Client: What surface of the target, a chorismate mutase from Gemmatimonadota, does this 64-residue minibinder cover?

Target: MPEEEGEGAGDARRRLDDLRERIETLDDELIRLMGARREAVLEVGRLKRDLGLPVMDPAREARVVRRAAERARSQGVDEEMTRDVIWRIIASARETQEGERGWGPPDYPSRDTGSEDG

Starting binder: MSIKAKELEEAIEEALEYAEEDPELAKEIIRAAADYYGYYRKYLNEEEREYIENLFEKFLEKLR

In silico complex, binder last:
Amino acid sequence: MPEEEGEGAGDARRRLDDLRERIETLDDELIRLMGARREAVLEVGRLKRDLGLPVMDPAREARVVRRAAERARSQGVDEEMTRDVIWRIIASARETQEGERGWGPPDYPSRDTGSEDG
Amino acid sequence: MSIKAKELEEAIEEALEYAEEDPELAKEIIRAAADYYGYYRKYLNEEEREYIENLFEKFLEKLR
């Protein structure tokens, strides 16, 4: 019924549409930030090669994840989700080949449970 | 020992340093080291692979 939508339902629908647009804008920013992060990581790699430093730095990667989880906790964001996302981003930056079997210790837990590849 | 084997050794030894004090950080270091090892193991000789894999086992035993 059009009149019913034009009263309280119309205001709720406008608010819903506004929130959906806000979410889309936030998603666009997430993608932009992922790209900016990738550019910074690639520049770090170039500098490490120029300086003769090891490019492989597992301890630093672990600290990046630890920091992200701590920031998520302080902002009310789920810590485990944040660890999963940041590890996925880090793995993508390593340019690990798809199709190679990962090697892990016997008790090494897998956190990759989705349809996403590598 | 190759450069990549030495880098892996250093990472696992750093994880061992944290195993008592900060076992969650140590586990995350090992996760990253294992990912790197999975990529690089095909470039290591058998002696290097056995050595690196023994270091991973040493870490796991330390956490038990």
């Amino acid at each position: 019924m059009p009149e019913e939508e034009g009263e309280g339902a119309g205001d709720a629908r406008r608010r819903l549409d506004d929130l959906r647009e806000r979410i889309e804008t936030l998603d666009d920013e997430l993608i932009r930030l992922m790209g900016a992060r990738r550019e910074a990581v690639l520049e770090v790699g170039r500098l490490k090669r120029d300086l003769g430093l090891p490019v492989m730095d597992p301890a630093r990667e672990a600290r990046v994840v630890r920091r992200a989880a701590e920031r998520a906790r302080s902002q009310g964001v789920d810590e485990e989700m944040t660890r999963d996302v940041i590890w996925r981003i880090i793995a993508s930056a390593r340019e690990t080949q798809e199709g190679e079997r990962g090697w892990g210790p016997p008790d090494y837990p897998s956190r990759d449970t989705g349809s996403e590849d590598g | 020992m190759s450069i990549k084997a030495k880098e892996l050794e250093e990472a696992i030894e750093e994880a061992l340093e944290y195993a008592e004090e900060d076992p969650e950080l140590a586990k995350e270091i090992i996760r990253a080291a294992a990912d790197y090892y999975g990529y690089y193991r095909k470039y290591l000789n058998e002696e290097e692979r056995e050595y690196i894999e023994n270091l991973f086992e040493k870490f796991l035993e330390k956490l038990r």

Consultant: The site spans helices and neighboring loops, mixing charged and nonpolar side chains. All structures and outcomes here are computed, and none is confirmed by experiment.

Client: What comes of changing the binder's D to H at position 22, E to D at position 28 and R to E at position 31?

Consultant: D22 is in a loop and the others in helix 2, with no contacts to assign because the starting binder has no reliable placement. Predicted affinity is lower. The variant is also unplaced, leaving the cause unclear. The starting design remains the parent, meaning the best design so far.

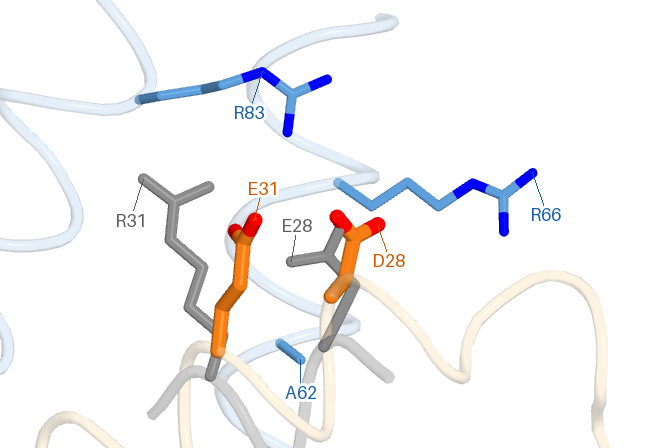
E to D at position 28 and R to E at position 31 near target A62, R66 and R83, with old side chains gray, new ones orange and target residues blue. The close-ups each come from a single predicted structure, whose polar contacts are dashed; some don't hold up in repeat predictions, and the text doesn't count them.

Client: And E to I at position 24 with N to S at position 45?

Consultant: These sit in helix 2 and a loop, again without known partners. Predicted affinity is about the same, the binder still finds no definite position, and neither change is kept.

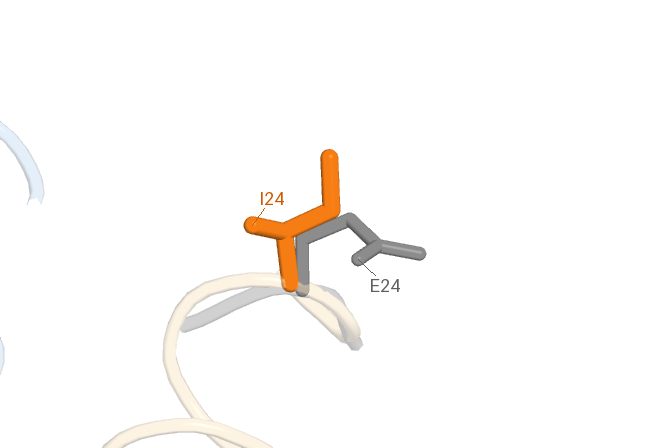
E to I at position 24, with no target residue close enough to draw.

Client: What about K to Y at position 4, E to K at position 10 and Y to N at position 36?

Consultant: The first two lie in helix 1 of the unplaced parent, the third in helix 2. The calculation favors this variant, which becomes the parent. Y4 now rests against target M56, while N36 meets target M56 and P58 and hydrogen bonds to E61. K10 has no consistent partner. Nonpolar packing plus a directional bond may settle the binder, though no change is isolated.

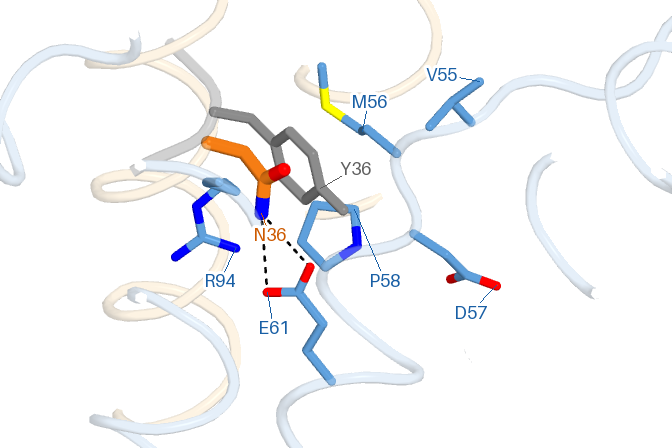
Y to N at position 36 near target M56, P58 and E61.

Client: How do A to L at position 33 and L to M at position 60 fare?

Consultant: A33 in helix 2 grazes target P58, and L60 in helix 3 lies against target P105. Predicted affinity is lower and the placement becomes uncertain, so the parent stays. Leucine may crowd a space suited to alanine, but methionine could also contribute.

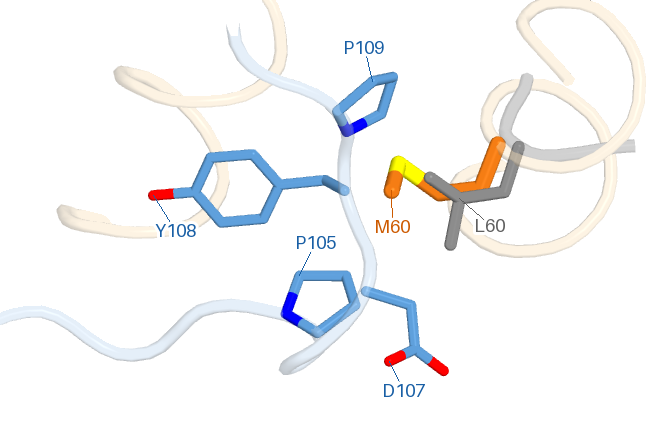
L to M at position 60 near target P105 and Y108.

Client: And I to L at position 29 with N to L at position 36?

Consultant: I29 in helix 2 touches target A59 and A62, and N36 supplies the bond to target E61. The calculation strongly disfavors the pair, which has no clear placement and is dropped. Leucine's side chain cannot hydrogen bond, a plausible cost at position 36.

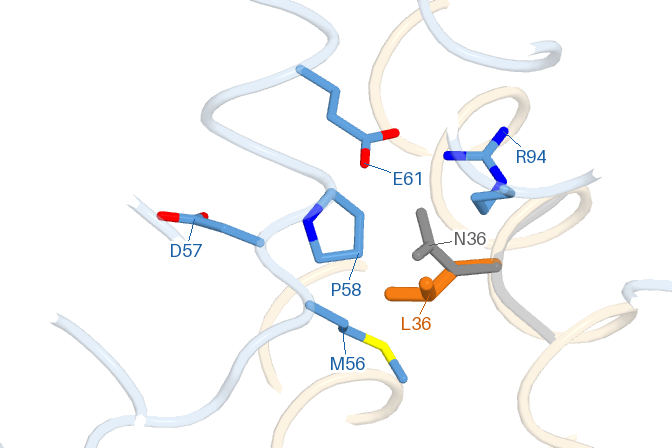
N to L at position 36 near target M56, P58 and E61.

Client: What of E to D at position 24 and E to R at position 28?

Consultant: E24 brushes target R66, while E28 forms a salt bridge with target R83 and contacts W87. Predicted affinity is far lower, with no dependable placement, and the parent stands. The new arginine probably meets repulsion in this arginine-rich patch.

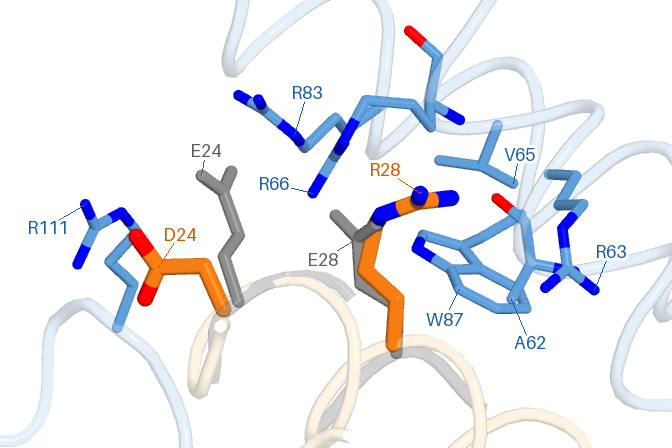
E to R at position 28 and E to D at position 24 near target R66, R83 and W87.

Client: Take E to I at position 14 with R to E at position 31.

Consultant: E14 in helix 1 pairs with target R63, and R31 lies against target W87 and Y108. This variant is strongly disfavored by the calculation and discarded. Its position is unresolved; losing a salt bridge, arginine's packing against aromatic rings, or both may be responsible.

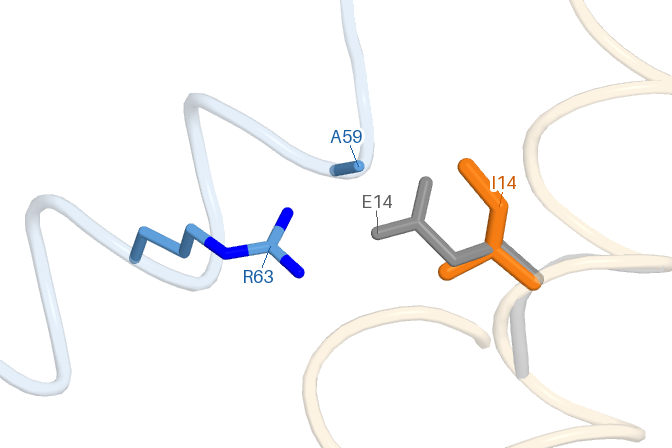
E to I at position 14 near target A59 and R63.

Client: What about N to M at position 36, Y to V at position 37 and Y to H at position 39?

Consultant: Along helix 2, N36 bonds to target E61, Y37 touches target W103, and Y39 meets target R94. Predicted affinity is lower, the placement is unreliable, and the parent is retained. Removing the amide and shrinking two aromatic side chains likely sacrifices both bonding and packing.

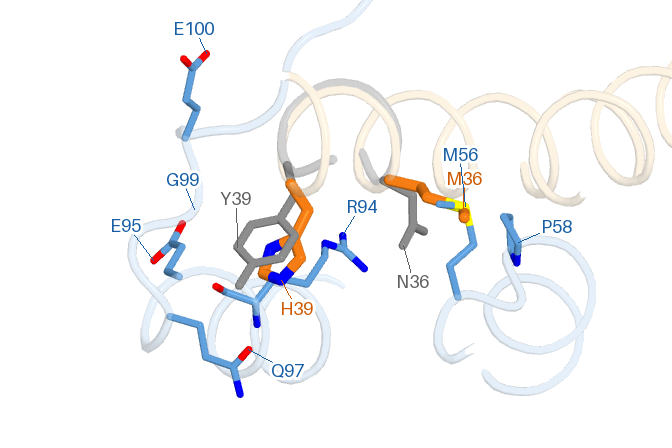
Y to H at position 39 and N to M at position 36 near target M56, P58 and R94.

Client: And E to Y at position 14, K to V at position 27 and R to V at position 31?

Consultant: E14 pairs with target R63, K27 in helix 2 has no regular partner, and R31 contacts target W87 and Y108. Predicted affinity is much lower, so none is kept. No clear placement emerges. Besides disturbing those contacts, the changes add two valines, which may weaken the helix.

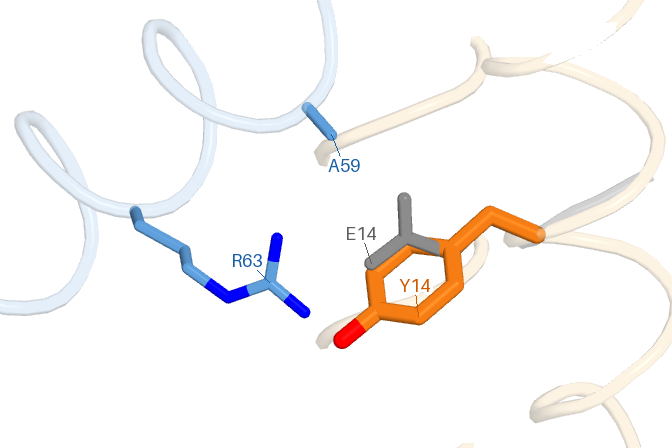
E to Y at position 14 near target A59 and R63.

Client: How about L to K at position 60 with L to F at position 63?

Consultant: Of these helix 3 residues, only L60 reliably reaches the target, at P105. The calculation shows no real preference, and the parent stays. Neither new residue holds a contact, suggesting that this packing by L60 is dispensable.

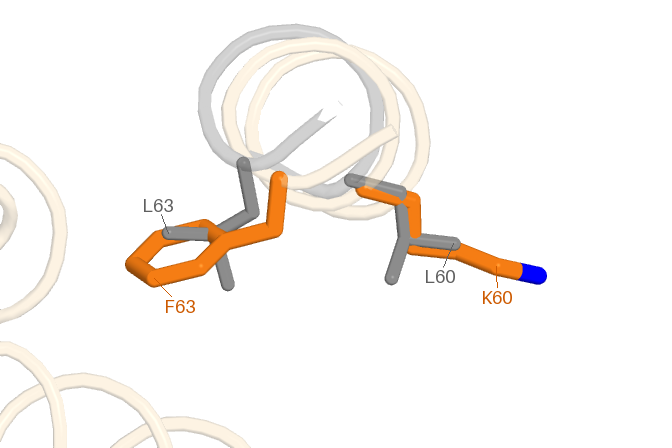
L to K at position 60 and L to F at position 63, with no target residue close enough to draw.

Client: What follows from E to K at position 7 and E to D at position 24?

Consultant: E7 in helix 1 sits against target P54 and M56, and E24 skims target R66. The pair is disfavored by the calculation and set aside. The placement is uncertain, so lysine may suit that loop poorly, or the shorter aspartate may be the cost.

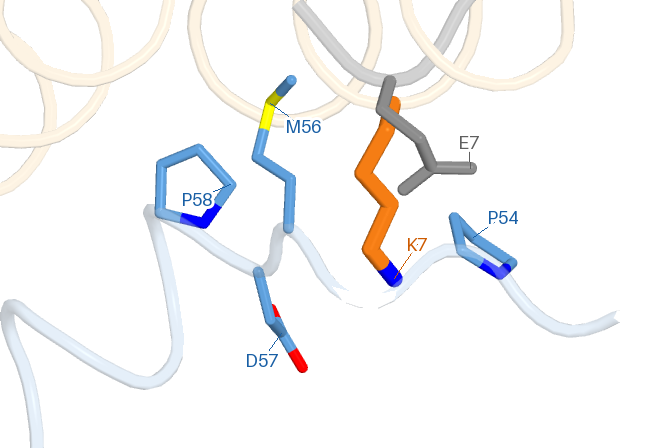
E to K at position 7 near target P54 and M56.

Client: And L to F at position 25, E to Y at position 28 and Y to F at position 40?

Consultant: In helix 2, L25 lightly touches target A62, R63 and R66, E28 pairs with target R83, and Y40 meets target M56. Predicted affinity is higher, making this the parent. The binder shifts, and F25 packs against the three residues leucine only grazed. Y28 contacts target A62, R66 and R83, F40 adds target R94, and binder A32 reaches target E61. Salt bridges from binder positions 14 and 28 disappear, so broad rings lying against alanine and the long arginine side chains seem to compensate.

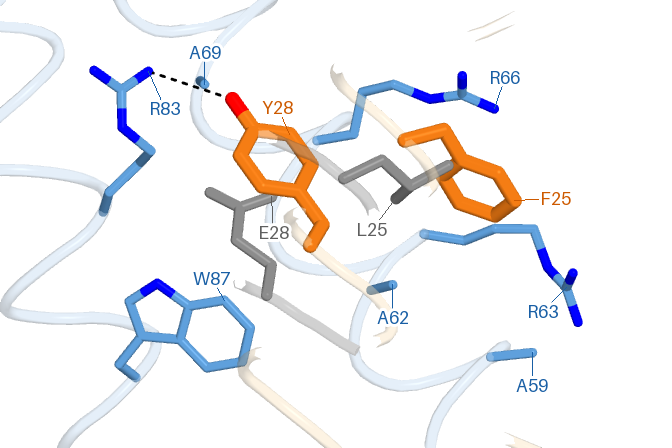
E to Y at position 28 and L to F at position 25 near target A62, R63, R66 and R83.

Client: What about I to L at position 29 with D to E at position 35?

Consultant: I29 contacts target A59 and A62, while D35 in helix 2 just reaches target W87 and R94. The pair is favored by the calculation and carried forward. L29 adds target P58, and E35 only brushes R94. Binder Y28 gains target V65 and F40 gains target E98, although binder E7 loses its hydrogen bonds to the target backbone. Leucine may fit this nonpolar patch better, which suggests that its earlier setback came from the accompanying change at position 36.

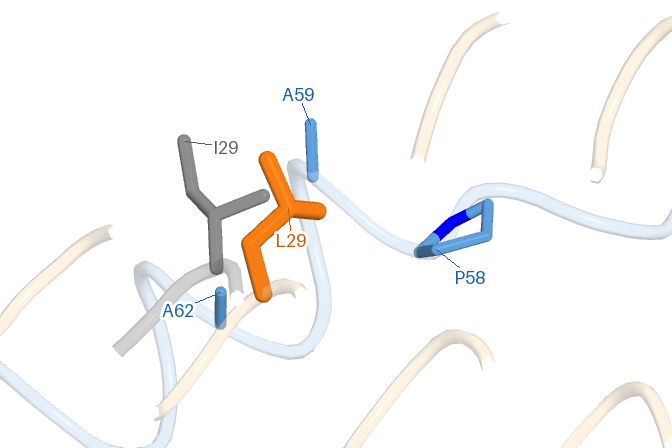
I to L at position 29 near target P58, A59 and A62.

Client: Consider E to L at position 7 and E to L at position 13.

Consultant: In helix 1, E7 touches target P54 and M56, and E13 has no lasting contact. Predicted affinity is higher, giving a new parent. As the binder shifts, L7 and Y4 meet target P54 and leave M56, binder A11 reaches target A59, and E14 regains its bridge to target R63. L13 remains unengaged. A nonpolar side chain may suit the proline better, though the two changes are not separated.

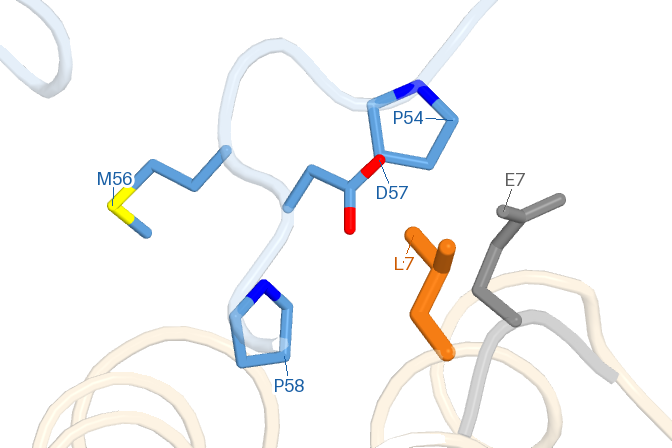
E to L at position 7 near target P54, M56 and P58.

Client: And N to S at position 45 with E to K at position 46?

Consultant: Neither N45 in the loop nor E46 in helix 3 holds a target contact. Predicted affinity is essentially unchanged, so the parent remains. The binder moves, but both positions still lack partners, which probably explains the indifference.

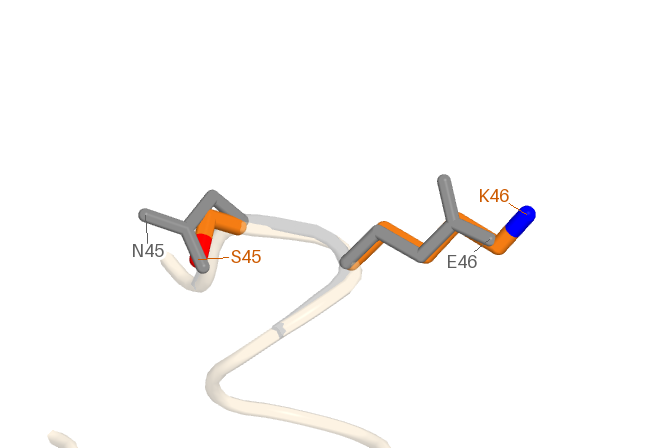
N to S at position 45 and E to K at position 46, with no target residue close enough to draw.

Client: How do E to I at position 24 and Y to F at position 43 fare?

Consultant: E24 touches target R83 but lies near the like charge of target E80. Y43 in helix 2 has no stable partner. The calculation favors this variant, and it becomes the parent. I24 keeps the R83 contact, F43 nestles against target W103, G104, P105 and Y108, and binder Y39 also gains W103. Relief of repulsion and new loop packing could both help. Isoleucine at 24 brought no evident gain earlier, perhaps because that binder had no settled position.

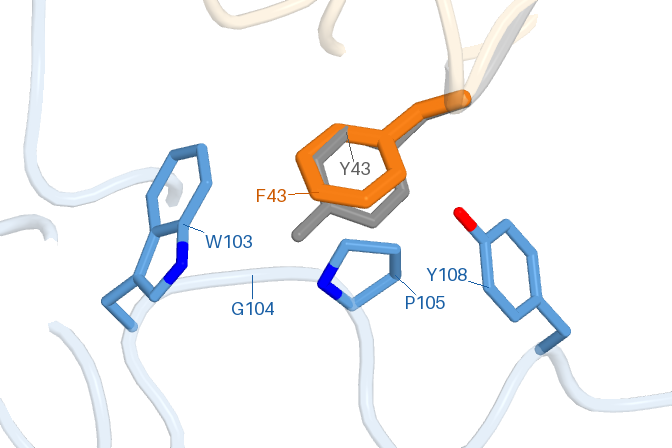
Y to F at position 43 near target W103, G104, P105 and Y108.

Client: Which design is best overall?

Consultant: That last variant, with a confidently modelled interface and far higher predicted affinity than the start: MSIYAKLLEKAILEALEYAEEDPIFAKYLIRAAAENYGYFRKFLNEEEREYIENLFEKFLEKLR

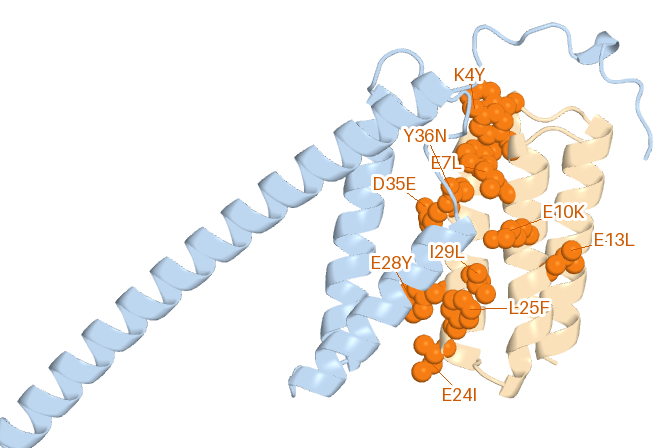
The final complex, with the target pale blue, the binder pale orange and side chains that differ from the start as orange spheres.

Client: So what does this target want from a binder?

Consultant: The predictions favor a largely aromatic and nonpolar face on helix 2, though the changes come in groups and individual credit is uncertain. Rings at binder positions 25 and 28 cover target A62 and nearby arginines, flanked by I24 and L29. Rings at 39, 40 and 43 cover target M56 and the loop around W103. On helix 1, Y4 and L7 meet target P54.

The favored design also matches polar partners: binder N36 with target E61, E14 with target R63, and E35 with target R94, while R31 lies against target W87. The predictions argue against combinations that put nonpolar residues at binder position 36, positive charge at 7 or 28, or extra bulk at 33, or that replace E14 and R31 together.